Biochemist: The target is a KTSC domain-containing protein from Weissella: MEWIPVVSSNLNAIYYDAADSTIYINFKNGTAYAYPNTSIELFNDLLSAPSKGQFHHLYIKHLPYRRIS

The starting nanobody, numbered sequentially along its chain, is: QVQLVESGGGLVQAGGSLRLSCAASGNSFRRGLMGWYRQTPGSQRELVATINLYILNNAGNTNYVDSVKGRFTISGDNAKNTVYLQMSSLKPEDTAVYYCNLEKLDLRSGKPYEYWGQGTQVTVSS

Predicted starting complex, target first:
Amino acid sequence: MEWIPVVSSNLNAIYYDAADSTIYINFKNGTAYAYPNTSIELFNDLLSAPSKGQFHHLYIKHLPYRRIS
Amino acid sequence: QVQLVESGGGLVQAGGSLRLSCAASGNSFRRGLMGWYRQTPGSQRELVATINLYILNNAGNTNYVDSVKGRFTISGDNAKNTVYLQMSSLKPEDTAVYYCNLEKLDLRSGKPYEYWGQGTQVTVSS
Repeated sequence: MEWIPVVSSNLNAIYYDAADSTIYINFKNGTAYAYPNTSIELFNDLLSAPSKGQFHHLYIKHLPYRRIS
Repeated sequence: QVQLVESGGGLVQAGGSLRLSCAASGNSFRRGLMGWYRQTPGSQRELVATINLYILNNAGNTNYVDSVKGRFTISGDNAKNTVYLQMSSLKPEDTAVYYCNLEKLDLRSGKPYEYWGQGTQVTVSS
């Protein structure tokens, strides 16, 4: 898994796996989550968002997820 | 500038069904969080259901308040810039003005902003 580091108060890195249509988010507190059935469009908008924390809060936080660390 | 117009409200007997529609003027339904709220006189608006318009083909893109789970279904059609609330097994306590809401992030500032519809009355008689 090849994480993309980001500048954010809460997020450390993000990754998109096109083979399983899943956004992965690693948080600064060391936790990581997988969000299945998400589009690369959603990922790209997260990647380019001025506030990734606000973007996650509004569009991603409430989606189905698996904790992976 | 987005304008939201609700329709589909009316009078229905308990146990009946209605389908509300919320149509957006303009081209901005993609990349938004859409919600239905309801309000009775003297009370604050109550969230009913939300749909994440980034992901319309994911069953986890919706959320419901407990009182409507299993009875109401929110859905969206990006091609028509329209969100629907299918209401079934209606009860007198569902009587309210129903408002749609669209919340988006400003792509430059990252700040949230929202639009509200004018509301549509739903009246459920016993």

Structural biologist: Every structure and binding outcome here is computed rather than measured.

Biochemist: Does Arg108Ser, in CDR3, make the nanobody a better binder?

Structural biologist: No, it's predicted to be no different. Arginine and serine both just graze the target's Pro50, so the long, charged side chain seems dispensable. The parent sequence stays as it is.

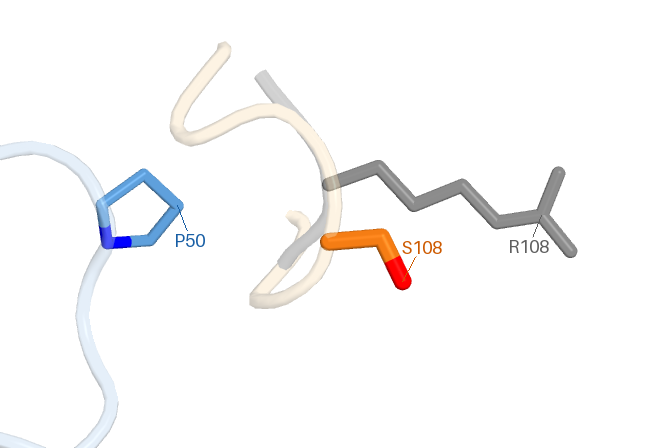
Arg108Ser beside the target's Pro50, with the old side chain gray, the new one orange and target residues blue. Throughout, dashed lines are the polar contacts of just the one model drawn; only those that persist from model to model count as bonds in the text.

Biochemist: Does Gly32Thr, in CDR1, retain, exceed or fall short of the parent sequence's binding?

Structural biologist: It exceeds it in the prediction and is carried forward. Both residues only brush the target's Tyr59, so contacts don't explain the gain. Threonine may steady a loop that glycine leaves flexible.

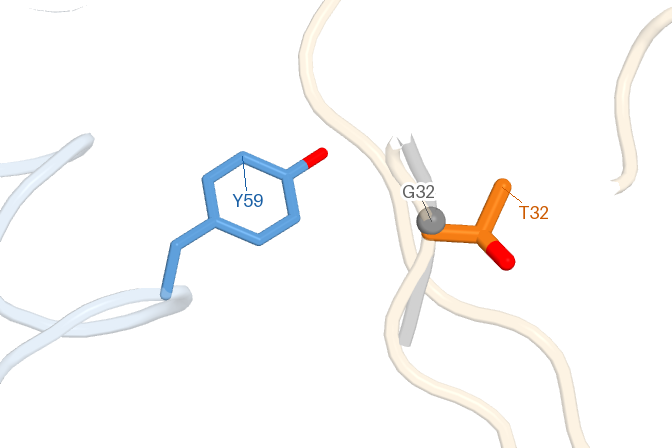
Gly32Thr near the target's Tyr59.

Biochemist: Does the Arg31Asn candidate bind less well?

Structural biologist: Yes, far less well, by prediction. This CDR1 arginine forms salt bridges with the target's Glu41 and Asp45, and its backbone hydrogen-bonds to the target's Tyr59. The candidate has no reliable docked structure, probably because short, neutral asparagine cannot pair with those acids as arginine does. Arg31 stays.

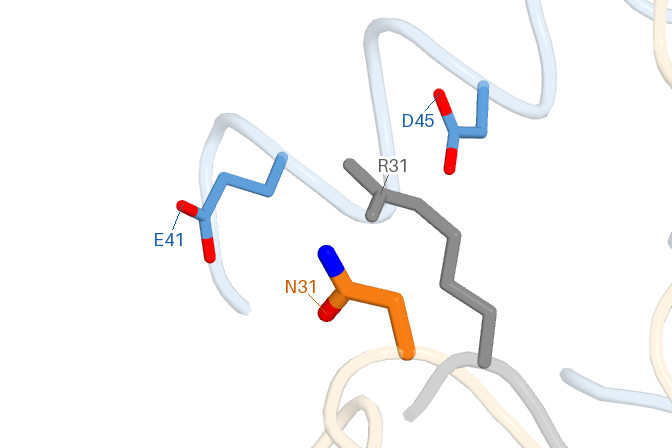
Arg31Asn with the target's Glu41 and Asp45.

Biochemist: Would you classify Leu105Ile, in CDR3, as affinity-enhancing, affinity-reducing or neutral?

Structural biologist: Neutral, as modelled. Both isomers rest against the target's Gln54, Phe55, Leu58 and Tyr59, and both make a backbone hydrogen bond to that tyrosine. This largely hydrophobic patch apparently accepts either branching pattern. The parent sequence keeps leucine.

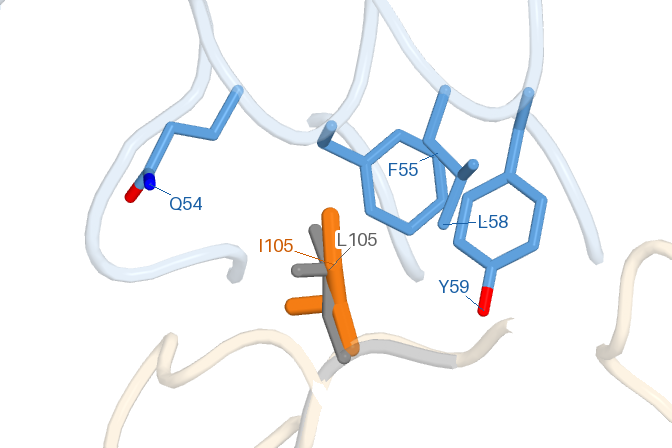
Leu105Ile against the target's Gln54, Phe55, Leu58 and Tyr59.

Biochemist: Briefly, what does Asn52Phe do to binding?

Structural biologist: It severely impairs predicted binding and is dropped. Asn52, in CDR2, hydrogen-bonds to the backbone of the target's Tyr59. Phenylalanine's side chain cannot make that bond and needs more room, which may be why the candidate cannot be placed with confidence.

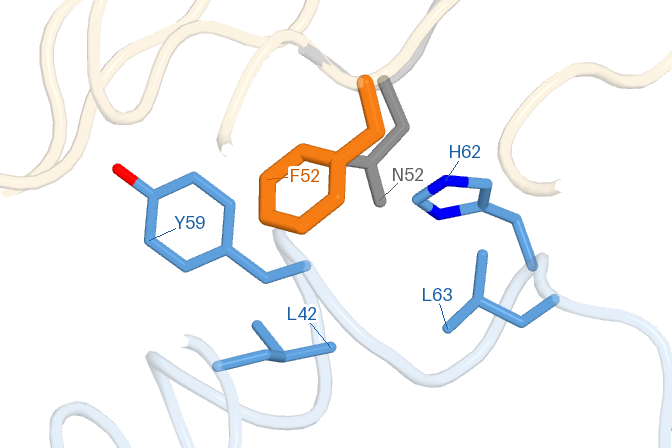
Asn52Phe among the target's Leu42, Tyr59, His62 and Leu63.

Biochemist: Does Thr32Asn improve complementarity with the target?

Structural biologist: No, predicted binding worsens, so threonine remains. The candidate's placement becomes uncertain, although threonine only skims the target's Tyr59. So light a contact hardly explains the loss; an effect on CDR1's shape is possible.

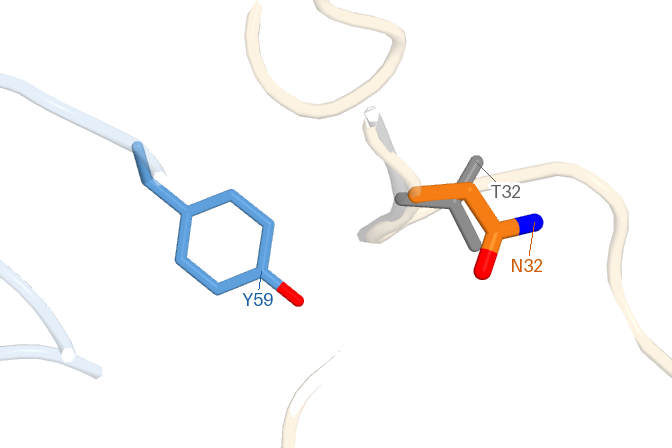
Thr32Asn close to the target's Tyr59.

Biochemist: Does Thr32Ile make it a better binder?

Structural biologist: No, a worse one in the model, despite the same glancing contact with the target's Tyr59. Isoleucine branches at the beta carbon like threonine, and asparagine is polar like threonine, yet neither matches it. Perhaps the loop prefers small size, branching and a hydroxyl together. Thr32 stays.

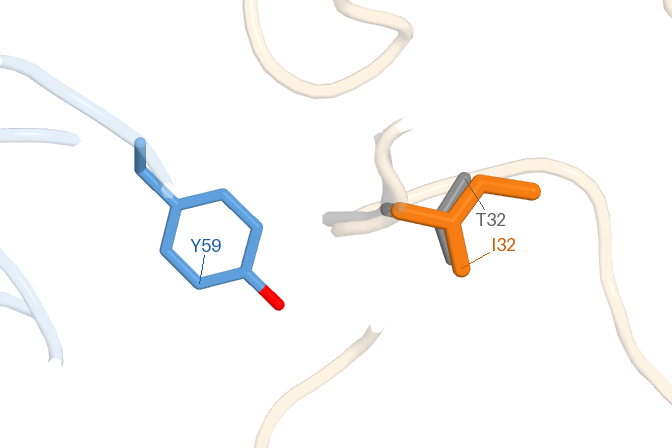
Thr32Ile alongside the target's Tyr59.

Biochemist: Does Arg108Val retain, exceed or fall short of the parent sequence's binding?

Structural biologist: It's predicted to exceed it, and valine joins the parent sequence. Like arginine, it makes only marginal contact with the target's Pro50, so the cause is unclear. Removing the charge seems insufficient, since serine gives no gain. Valine's compact, nonpolar shape may suit the loop.

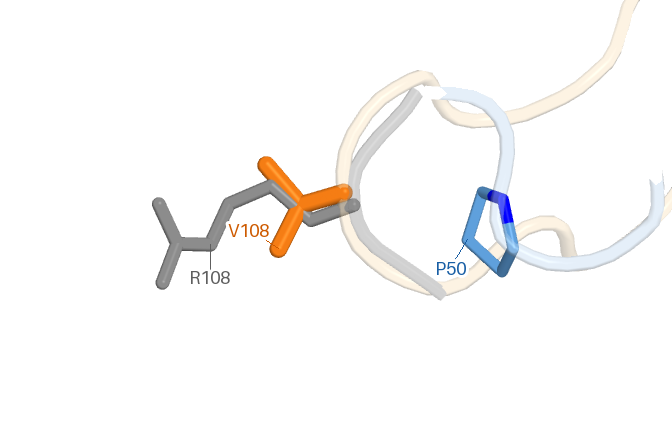
Arg108Val beside the target's Pro50.

Biochemist: Does the Tyr54His candidate bind less well?

Structural biologist: Yes, predicted binding drops sharply, and tyrosine is kept. This CDR2 residue lies against the target's Leu42, Asp45, Phe55 and Tyr59 and hydrogen-bonds to that aspartate. With histidine, no dependable arrangement emerges. Its smaller, more polar ring probably cannot both fill the site and reach the acid.

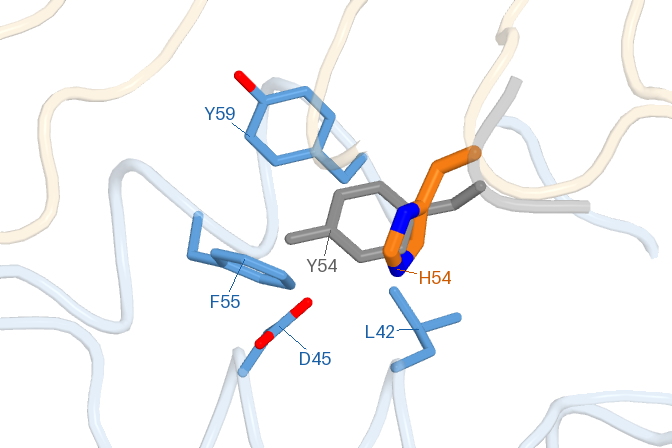
Tyr54His among the target's Leu42, Asp45, Phe55 and Tyr59.

Biochemist: How would you classify Leu107Phe for affinity?

Structural biologist: Strongly affinity-reducing, according to the prediction. Leu107, in CDR3, sits against the target's Asp45, while the phenylalanine candidate has no trustworthy binding geometry. A broad, rigid ring may crowd an aspartate that the binder's Arg31 and Tyr54 also engage. Leucine remains.

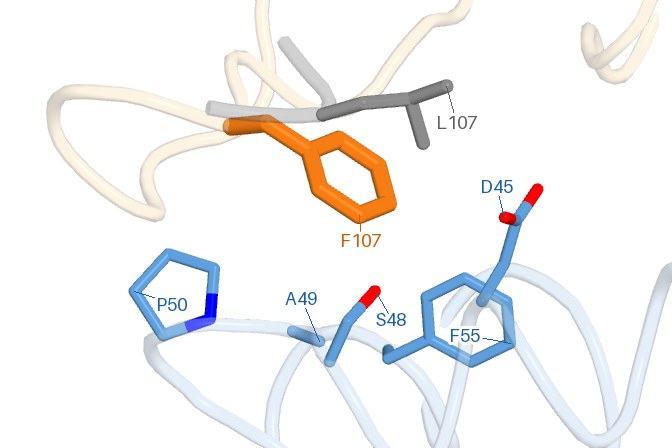
Leu107Phe with the target's Asp45, Ser48, Ala49, Pro50 and Phe55.

Biochemist: Briefly, Leu33Trp and binding?

Structural biologist: The mutation is expected to impair it greatly and is set aside. Leu33, in CDR1, makes a hydrophobic contact with the target's Leu58. With tryptophan the docking is unresolved, plausibly because its double ring is too large for that space.

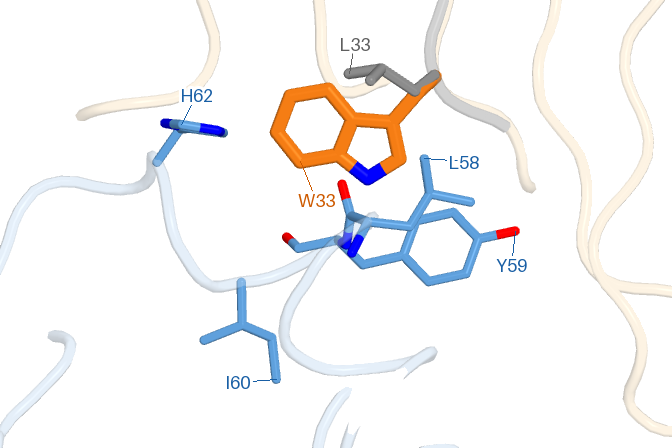
Leu33Trp laid onto the parent sequence's pose, near the target's Leu58, Tyr59, Ile60 and His62.

Biochemist: Does Gly110Ala, in CDR3, improve complementarity?

Structural biologist: No, computed binding worsens, so glycine stays. Glycine grazes the target's Pro50 and Gln54, whereas alanine presses on that proline. Elsewhere, the binder's Leu107 gains contact with the target's Phe55, and the binder's Asn58 loses its hydrogen bond to the backbone of the target's Asn37. The added methyl may shift the loop unfavorably despite the extra packing.

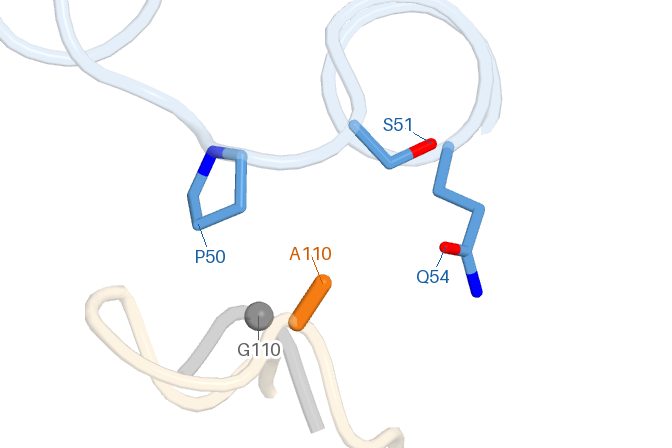
Gly110Ala next to the target's Pro50, Ser51 and Gln54.

Biochemist: Does Leu105Met make a better binder?

Structural biologist: No, a far worse one by prediction, and leucine is kept. Methionine retains the packing with the target's Gln54 and Phe55 and the backbone hydrogen bond to its Tyr59, but no longer packs against Leu58 or Tyr59 there. Again the binder's Leu107 gains a contact and its Asn58 loses the hydrogen bond. Since isoleucine is tolerated, a branched side chain seems to cover this patch better than a linear one.

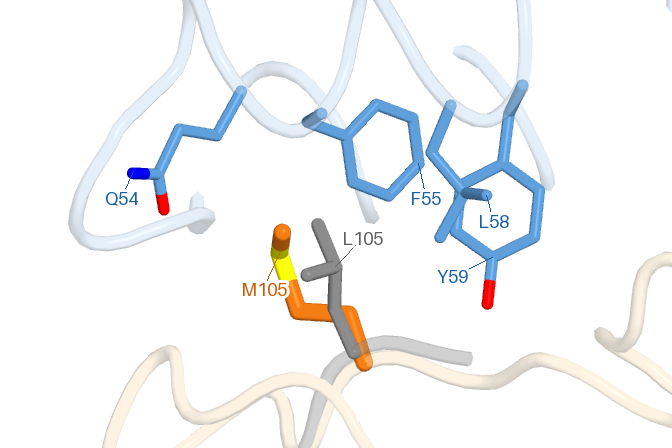
Leu105Met facing the target's Gln54, Phe55, Leu58 and Tyr59.

Biochemist: Does Tyr54Phe retain, exceed or fall short of the parent sequence's binding?

Structural biologist: It falls far short in the prediction, with no convincing bound structure. Phenylalanine keeps the ring that meets the target's Leu42, Phe55 and Tyr59, and lacks only the hydroxyl. That points to the hydrogen bond with the target's Asp45 as important. Taken with the histidine result, it suggests a need for both ring and well-placed hydroxyl. Tyr54 stays.

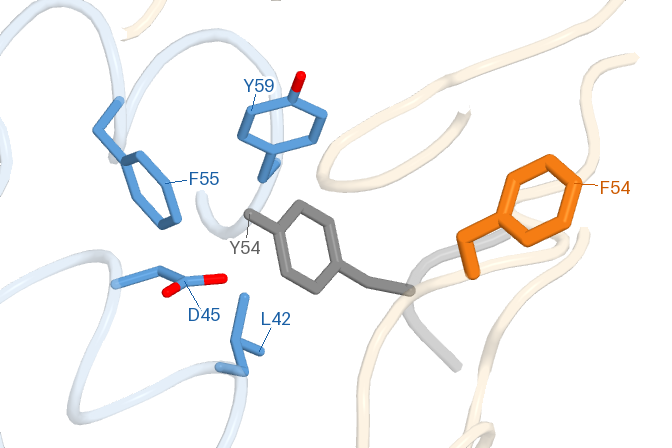
Tyr54Phe laid onto the parent sequence's pose, with the target's Leu42, Asp45, Phe55 and Tyr59.

Biochemist: Does the Glu103Lys candidate bind less well?

Structural biologist: No, it's predicted to bind better and becomes the parent sequence. Both CDR3 side chains lean on the target's Leu58, and no new salt bridge appears. Lysine's longer hydrocarbon stretch or positive charge might help, but the contacts don't settle it. The binder's Asn58 loses its hydrogen bond here too, so that bond appears not to be essential.

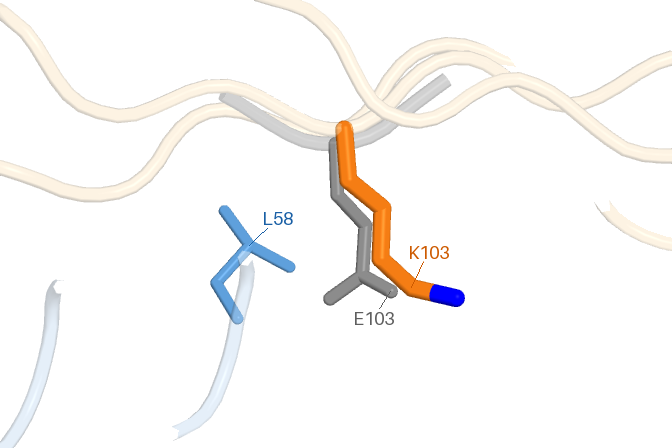
Glu103Lys against the target's Leu58.

Biochemist: Is Ile55Leu, in CDR2, affinity-enhancing, affinity-reducing or neutral?

Structural biologist: Strongly affinity-enhancing, as computed, and it is adopted. In the parent sequence, isoleucine packs only against the target's Thr38; leucine also reaches its Ser39, Leu42 and Leu63. Branching farther from the backbone probably lets it settle between those two leucines. The binder's Tyr54 gains packing with the target's Glu41 and the binder's Asn58 recovers its hydrogen bond, although the binder's Asn52 loses contact with the target's Leu63.

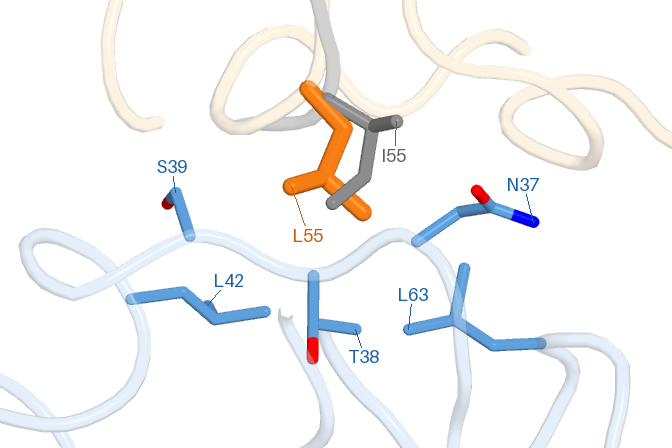
Ile55Leu among the target's Asn37, Thr38, Ser39, Leu42 and Leu63.

Biochemist: Which design is best overall?

Structural biologist: The one combining Gly32Thr, Arg108Val, Glu103Lys and Ile55Leu. It has a confidently modelled interface and is predicted to bind far better than the starting nanobody: QVQLVESGGGLVQAGGSLRLSCAASGNSFRRTLMGWYRQTPGSQRELVATINLYLLNNAGNTNYVDSVKGRFTISGDNAKNTVYLQMSSLKPEDTAVYYCNLKKLDLVSGKPYEYWGQGTQVTVSS

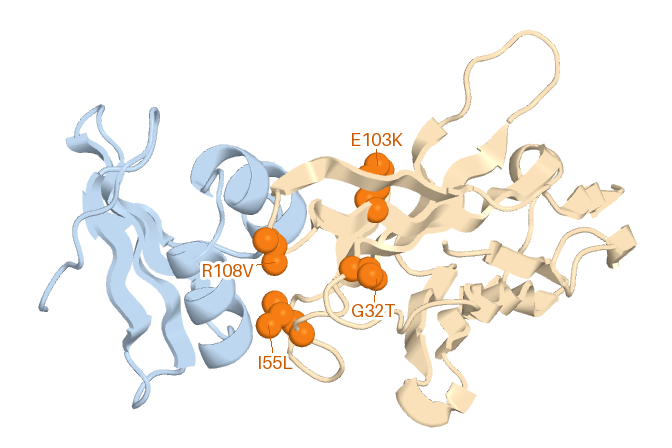
The final complex, with the target pale blue, the binder pale orange and side chains that differ from the start as orange spheres.

Biochemist: What does this target want from a binder?

Structural biologist: The predictions favor positive charge facing the target's helical Glu41 and Asp45. The binder's Arg31 pairs with both, and Arg30 with the glutamate. Beside them, the binder's Tyr54 supplies a ring for the hydrophobic surface and a hydroxyl for the aspartate, while its small, polar Asn52 bonds to the backbone of the target's Tyr59.

Around that core they favor branched aliphatic side chains on the binder: leucine or isoleucine at 105 for the target's Phe55, Leu58 and Tyr59, leucine at 55 for its Leu42 and Leu63, and leucine at 33 and 107. The binder's Thr32, Lys103 and Val108 help for less certain reasons.

They disfavor bulky aromatics at binder positions 33, 52 and 107, methionine at 105, alanine in place of Gly110, and giving up Arg31's charge or Tyr54's hydroxyl.